The starting design is a 67-residue, three-helix minibinder that lays its first two helices against the target, an HTH merR-type domain-containing protein. All structures and binding outcomes here are computational estimates, and none has been measured.

Target sequence: MNIGQAARATGISAKMIRYYEDSGLIGPVARTDAGYRLYSPRDIHTLGFIKRSRDMGFSVERIGELLALWKDHSRHSADVKRMASEHIQVLRERIDQLQEMVQTVQALVDCCAGDGRPDCPILRDIETGVPLHGPATPTTFGQAAAGKRKHT

Starting binder: DALTEFRLKFLEELVDDAERAIKAGDDDAIYEAFDSMFQFSQVASNDGDVDLYNKIISEMIRLAKKL

Co-folded model of the target and the binder:
Amino acid sequence: MNIGQAARATGISAKMIRYYEDSGLIGPVARTDAGYRLYSPRDIHTLGFIKRSRDMGFSVERIGELLALWKDHSRHSADVKRMASEHIQVLRERIDQLQEMVQTVQALVDCCAGDGRPDCPILRDIETGVPLHGPATPTTFGQAAAGKRKHT
Amino acid sequence: DALTEFRLKFLEELVDDAERAIKAGDDDAIYEAFDSMFQFSQVASNDGDVDLYNKIISEMIRLAKKL
Repeated sequence: MNIGQAARATGISAKMIRYYEDSGLIGPVARTDAGYRLYSPRDIHTLGFIKRSRDMGFSVERIGELLALWKDHSRHSADVKRMASEHIQVLRERIDQLQEMVQTVQALVDCCAGDGRPDCPILRDIETGVPLHGPATPTTFGQAAAGKRKHT
Repeated sequence: DALTEFRLKFLEELVDDAERAIKAGDDDAIYEAFDSMFQFSQVASNDGDVDLYNKIISEMIRLAKKL
């Protein structure tokens, strides 16, 4: 496969595939006589593993450690268990941060809910990140960007 | 450090590619540039590199305003 085919097959952009090669997460790939990268079925499997691990929230360093265990062909269940447990702890810390944010937003809702006021200035500023000068339905950065991205 | 310089240089390349694509009006190249920056932001986020993540997002917002 060429780099474009590899990107489509793995869901990793062509530039990110080059980033992983240049950073050493993957080894140098074979090249054509013209110098274009050639990705073997094994390279595609490795990139797919990287993509899935990135989506699970693993750091580049952790992905490198997982790849090393996978390629070793000797399964060290204690090492895999340790690394999975450490990642669970990372994810729990992120959950705690999100739970704190939920509590903050809940307190703002409790301040403004059911009192008949049209808006709570603090809650509006947090929800929109935009000044209260606009129309009754405030716009967001995502709405403008989504329109432009749809065109691309 | 060397890793920080490597990542900042990569981001500069992504931004340069996006600016060229926007000036050319090449919609496919614009999409690929933003997709690459988004994927790089996932790498920064997973690594806990808040400064790099914020820089990537700021560049994406700045570039999106040129569309």

Binder helix 1 covers the target's Lys15, Met16 and Tyr19. Helix 2 shares that patch and extends to the target's Arg54 and its Gly57–Ser59 loop. Each variant carries mutations in the binder and is compared with its parent, the best design so far.

## Variant 1: positions 6 and 42

Phe6→Tyr alters a ring resting against target Tyr19, Asp22 and Ser23, while Gln42→Leu replaces an amide beside target Arg54. Predicted binding is reduced. Tyr6 hydrogen-bonds to Asp22 but leaves Ser23, Leu42 still meets Arg54, and the binder shifts. The new bond apparently fails to offset the rearrangement.

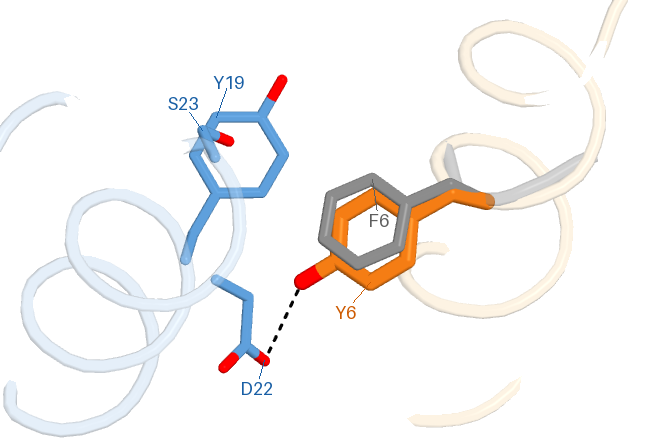
Phe6→Tyr, with the old side chain in gray, the new in orange, and target Tyr19, Asp22 and Ser23 in blue. In every panel, a dashed line is a polar contact in that particular model; the discussion ignores those that don't recur across predictions.

## Variant 2: positions 27 and 51

Asp27→Tyr in helix 2 and Asp51→Asn in helix 3 remove acids that make no consistent target contact. The pair is computed to be favorable and is carried forward. The binder shifts, though neither new residue engages the target, so direct contacts do not explain the gain.

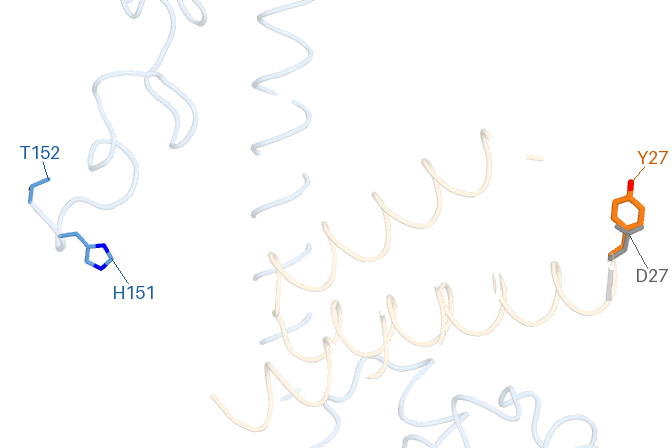
Asp27→Tyr, with target His151 and Thr152.

## Variant 3: positions 6 and 47

Phe6→Tyr returns at the target's Tyr19 patch, now with Asp47→Leu. The aspartate touches target Ser59 and hydrogen-bonds to the Val60 backbone. This variant scores far below the parent. In a shifted pose, Tyr6 keeps only Tyr19 and Leu47 merely grazes the target. Leucine cannot accept the backbone hydrogen bond, which probably contributes.

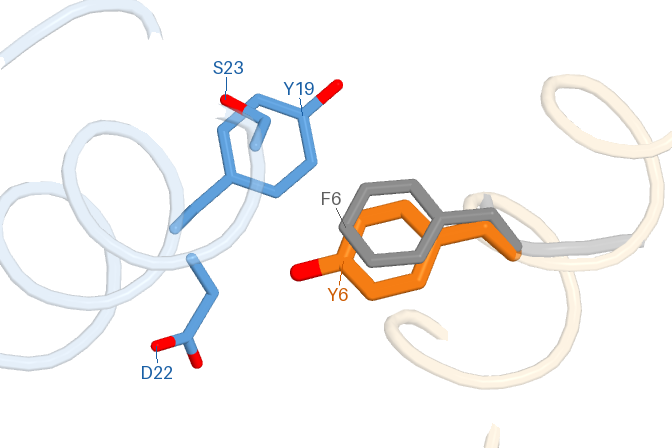
Phe6→Tyr, with target Tyr19, Asp22 and Ser23.

## Variant 4: positions 5 and 61

Glu5→Arg in helix 1 and Ile61→Arg in helix 3 change residues outside the interface. Predicted binding is improved, making this the new parent. Neither arginine finds a lasting partner. Reducing the binder's net negative charge may help, but the contacts offer no explanation.

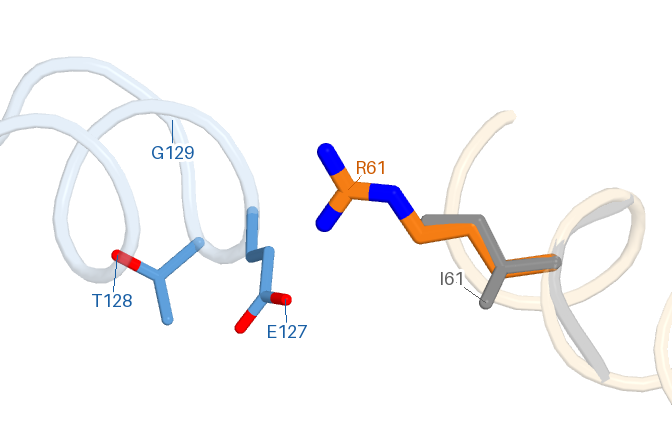
Ile61→Arg, with target Glu127, Thr128 and Gly129.

## Variant 5: positions 34 and 38

Phe34→Tyr and Phe38→Ser replace helix 2 rings that have no regular hold on the target. Together they are expected to enhance affinity, and both are kept. The new residues also stay clear, but binder Gln42 gains hydrogen bonds to target Asp55 and to the side chain and backbone of Arg54. Removing bulk one turn away may let Gln42 settle, although neither mutation is tested alone.

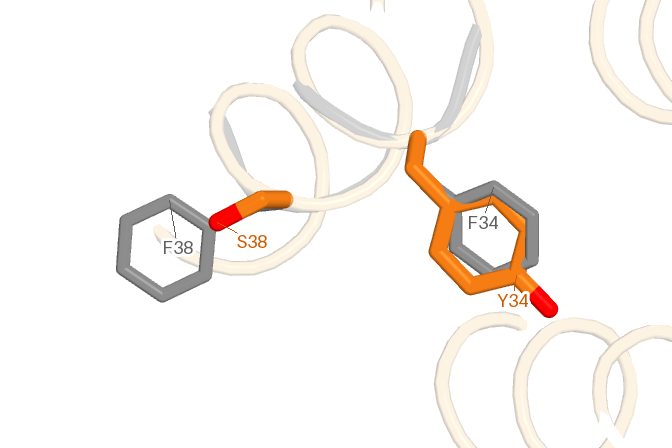
Phe34→Tyr and Phe38→Ser, with no target residue near enough to draw.

## Variant 6: positions 7 and 40

Arg7→Met replaces a residue that lies against target Tyr19 and hydrogen-bonds to it. Phe40→Leu removes a ring touching target Met16 and Tyr19. The result is expected to be a much weaker binder. Met7 retains contact without the hydrogen bond, and Leu40 reaches only Met16, suggesting a looser grip on Tyr19 from both helices.

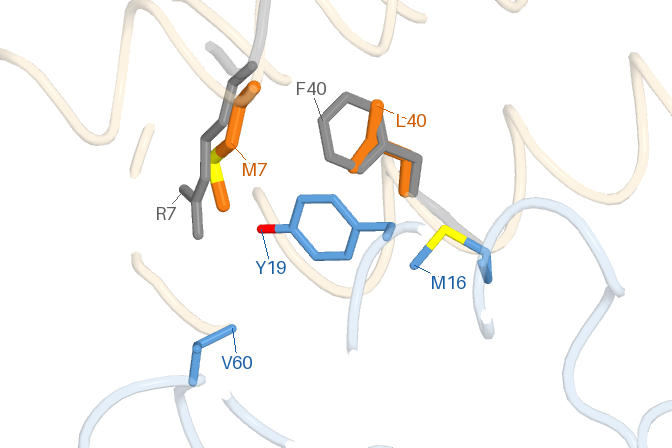
Arg7→Met and Phe40→Leu, with target Met16, Tyr19 and Val60.

## Variant 7: positions 7 and 10

Arg7→Thr shortens that same partner of target Tyr19, and Phe10→Asn replaces a ring spanning target Lys15, Met16 and Tyr19. Predicted binding is sharply reduced. Thr7 hardly reaches Tyr19, and Asn10 touches only Lys15. The binder moves, its Glu13 taking over the Lys15 salt bridge from its Asp17. Small polar residues probably leave this hydrophobic patch poorly covered.

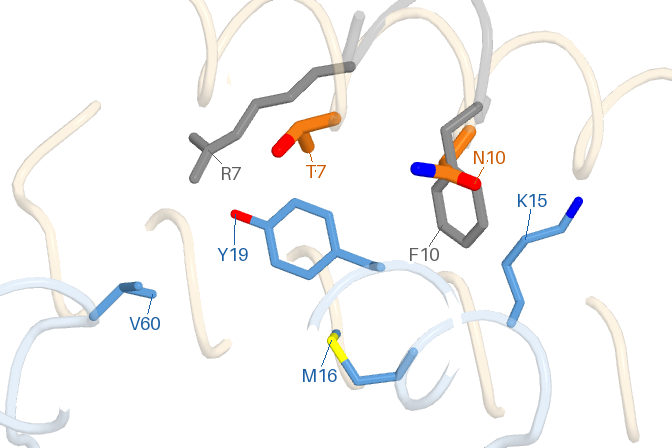
Arg7→Thr and Phe10→Asn, with target Lys15, Met16 and Tyr19.

## Variant 8: positions 17 and 46

Asp17→Ser changes the salt-bridge partner of target Lys15. Asn46→Gln lengthens an amide that hydrogen-bonds to the target backbone at Arg54 and Phe58. The combination is computed to be strongly unfavorable. The binder cannot be placed reliably, so lost charge pairing and an overlong amide are only plausible causes.

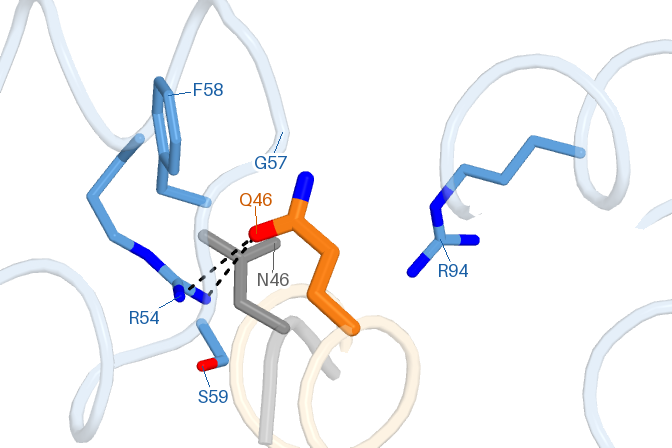
Asn46→Gln, with target Arg54, Gly57, Phe58 and Ser59.

## Variant 9: positions 36 and 46

Ser36→Met enlarges a residue that hydrogen-bonds to target Ser13 and touches Lys15, while Asn46→Phe swaps the backbone-binding amide for a ring. This scores far below the parent, and its binding geometry is uncertain. Both sites may need compact polar groups.

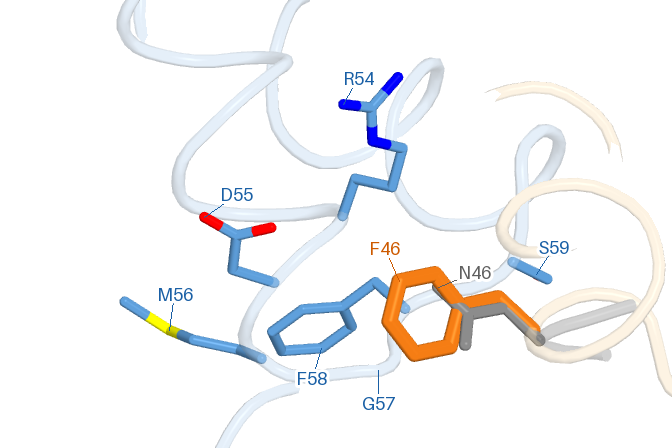
Asn46→Phe overlaid on the parent's pose, with target Arg54 through Ser59.

## Variant 10: positions 7 and 36

Arg7→Met and Ser36→His change the hydrogen-bond partners of target Tyr19 and Ser13, respectively. They are expected to reduce affinity greatly. No dependable arrangement emerges, but methionine cannot reproduce arginine's bond, and histidine may crowd the serine's site.

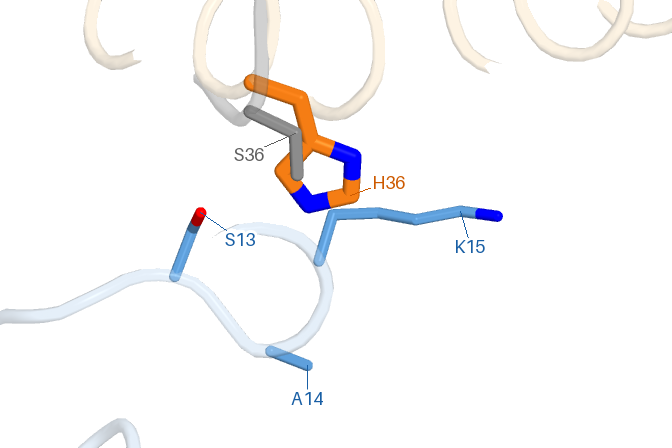
Ser36→His, with target Ser13, Ala14 and Lys15.

## Variant 11: positions 7 and 40

Arg7→Phe puts a ring where arginine bonds to target Tyr19, and Phe40→Thr removes the one against Met16 and Tyr19. Predicted binding is greatly reduced, with the binder's placement unresolved. An aromatic at position 7 seemingly cannot make up for the original pair.

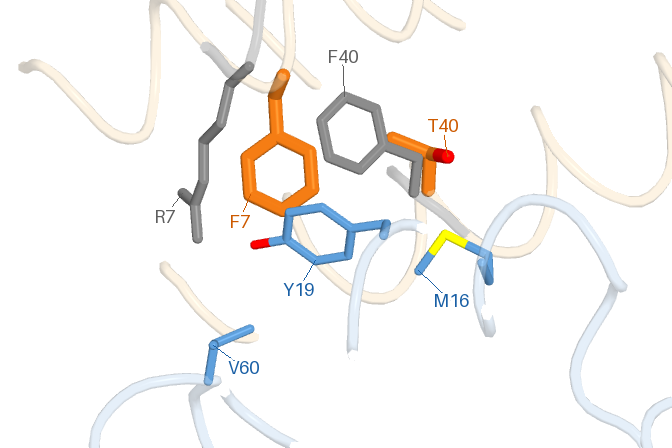
Arg7→Phe and Phe40→Thr, with target Met16, Tyr19 and Val60.

## Variant 12: positions 12 and 66

Glu12→Ala in helix 1 and Lys66→Tyr in helix 3 alter residues without persistent target partners. Predicted binding is essentially unchanged, and the parent stays. Neither replacement joins the interface. Binder Ser36 loses touch with target Lys15 and binder Gln42 loses its bond to the target's Arg54 backbone, apparently at little cost.

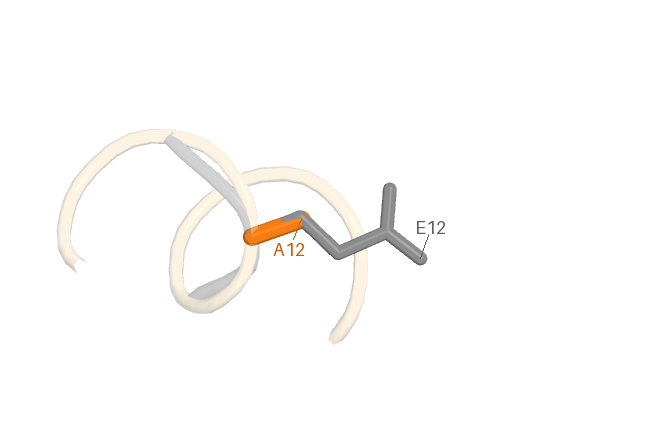
Glu12→Ala, with no target residue near enough to draw.

## Variant 13: positions 7 and 40

Arg7→Pro and Phe40→Leu revisit the arginine on target Tyr19 and the ring across Met16 and Tyr19. The variant scores below the parent. Pro7 only brushes Tyr19 and Leu40 keeps just Met16, again suggesting a loosened hold on the tyrosine. The contacts do not explain why proline, usually awkward in a helix, costs less than methionine does alongside Leu40.

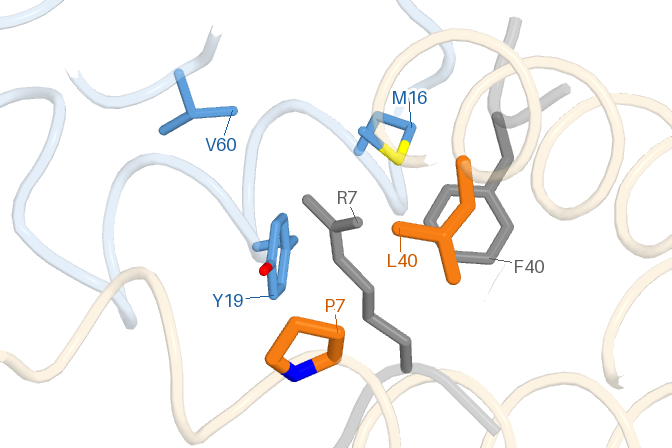
Arg7→Pro and Phe40→Leu, with target Met16, Tyr19 and Val60.

## Variant 14: positions 17 and 42

Asp17→Lys reverses the charge facing target Lys15, and Gln42→Trp replaces the amide bonded to target Arg54 and Asp55. A much weaker binder is expected. Lys17 sits against Lys15, while Trp42 touches its neighbors without hydrogen bonding. The pose changes, bringing binder Tyr53 onto target Pro135. Repulsion and lost polar bonds probably outweigh that addition.

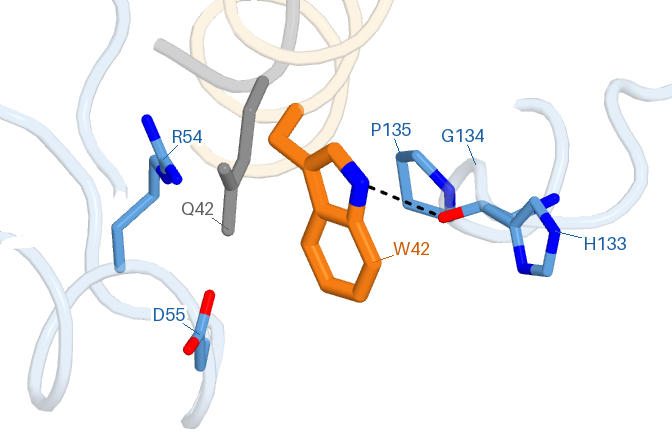
Gln42→Trp, with target Arg54, Asp55 and His133 through Pro135.

## Variant 15: positions 7 and 39

Arg7→Lys retains the charge beside target Tyr19. Gln39→Met replaces an amide that hydrogen-bonds to target Arg54 and the backbone of Gly11 and Ser13. This pair is computed to be highly unfavorable. Lys7 scarcely meets Tyr19, and Met39 fills the glutamine's site without its bonds. Preserving charge at one position and bulk at the other appears insufficient.

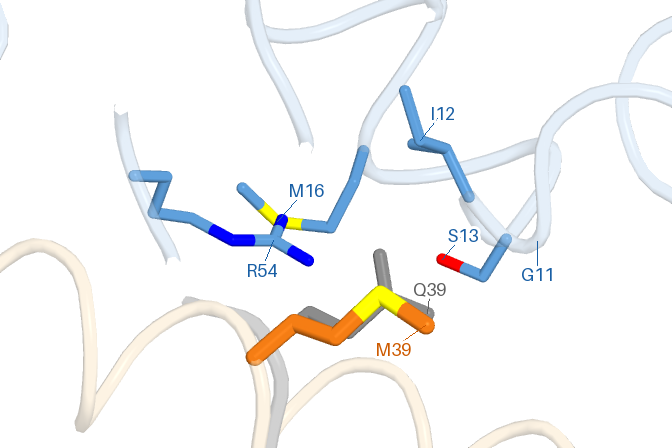
Gln39→Met, with target Gly11, Ile12, Ser13, Met16 and Arg54.

## Variant 16: positions 6 and 10

Phe6→His and Phe10→Trp change the rings lining the target helix from Lys15 to Ser23. They are expected to reduce affinity. His6 hydrogen-bonds to target Asp22 but gives up the phenylalanine's packing. Trp10 adds target Arg18 and Asp22 while losing Met16. The original nonpolar fit is probably worth more than these new contacts.

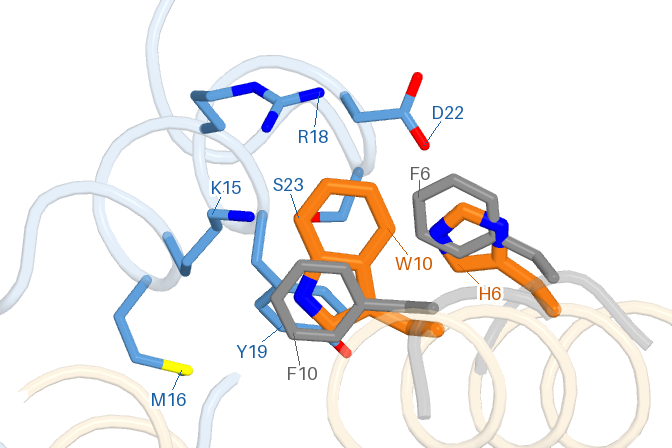
Phe6→His and Phe10→Trp, with target Lys15, Met16, Arg18, Tyr19, Asp22 and Ser23.

## The final design

Variant 5 is the best overall and scores far above the start, with a confidently predicted interface. It carries Glu5→Arg, Asp27→Tyr, Phe34→Tyr, Phe38→Ser, Asp51→Asn and Ile61→Arg.

Final binder: DALTRFRLKFLEELVDDAERAIKAGDYDAIYEAYDSMSQFSQVASNDGDVNLYNKIISEMRRLAKKL

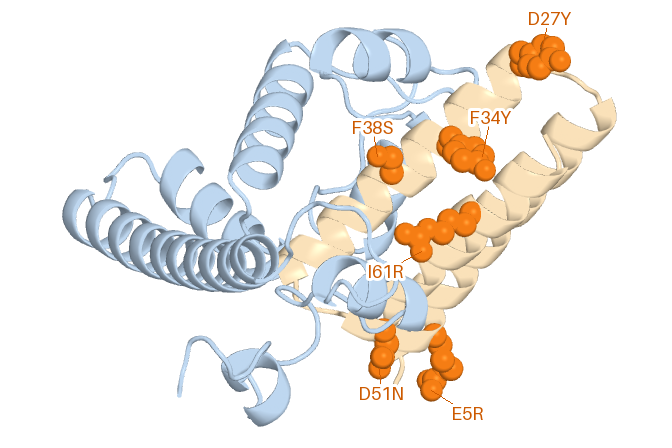
The final complex, with the target pale blue, the binder pale orange and side chains changed from the start as orange spheres.

## What this target wants

The predictions favor phenylalanines at binder positions 6, 10 and 40 over the target's Met16–Tyr19 patch, with binder Arg7 hydrogen-bonding to the tyrosine. Target Lys15 is met by the binder's nonpolar Leu14 and acidic Asp17.

Along helix 2, they favor polar side chains of suitable reach: Ser36 for target Ser13, Gln42 for target Arg54 and Asp55, and Gln39, Asn46 and Asp47 for the target's backbone. Because mutations come in pairs, these individual preferences remain inferences.

The computed results argue against trading these hydrogen bonds for hydrophobic bulk, thinning the aromatic cover, or facing target Lys15 with a positive charge. Every predicted gain comes from keeping the contact residues and changing others, in ways that make the binder less acidic or replace hydrophobic side chains outside the interface with more polar ones.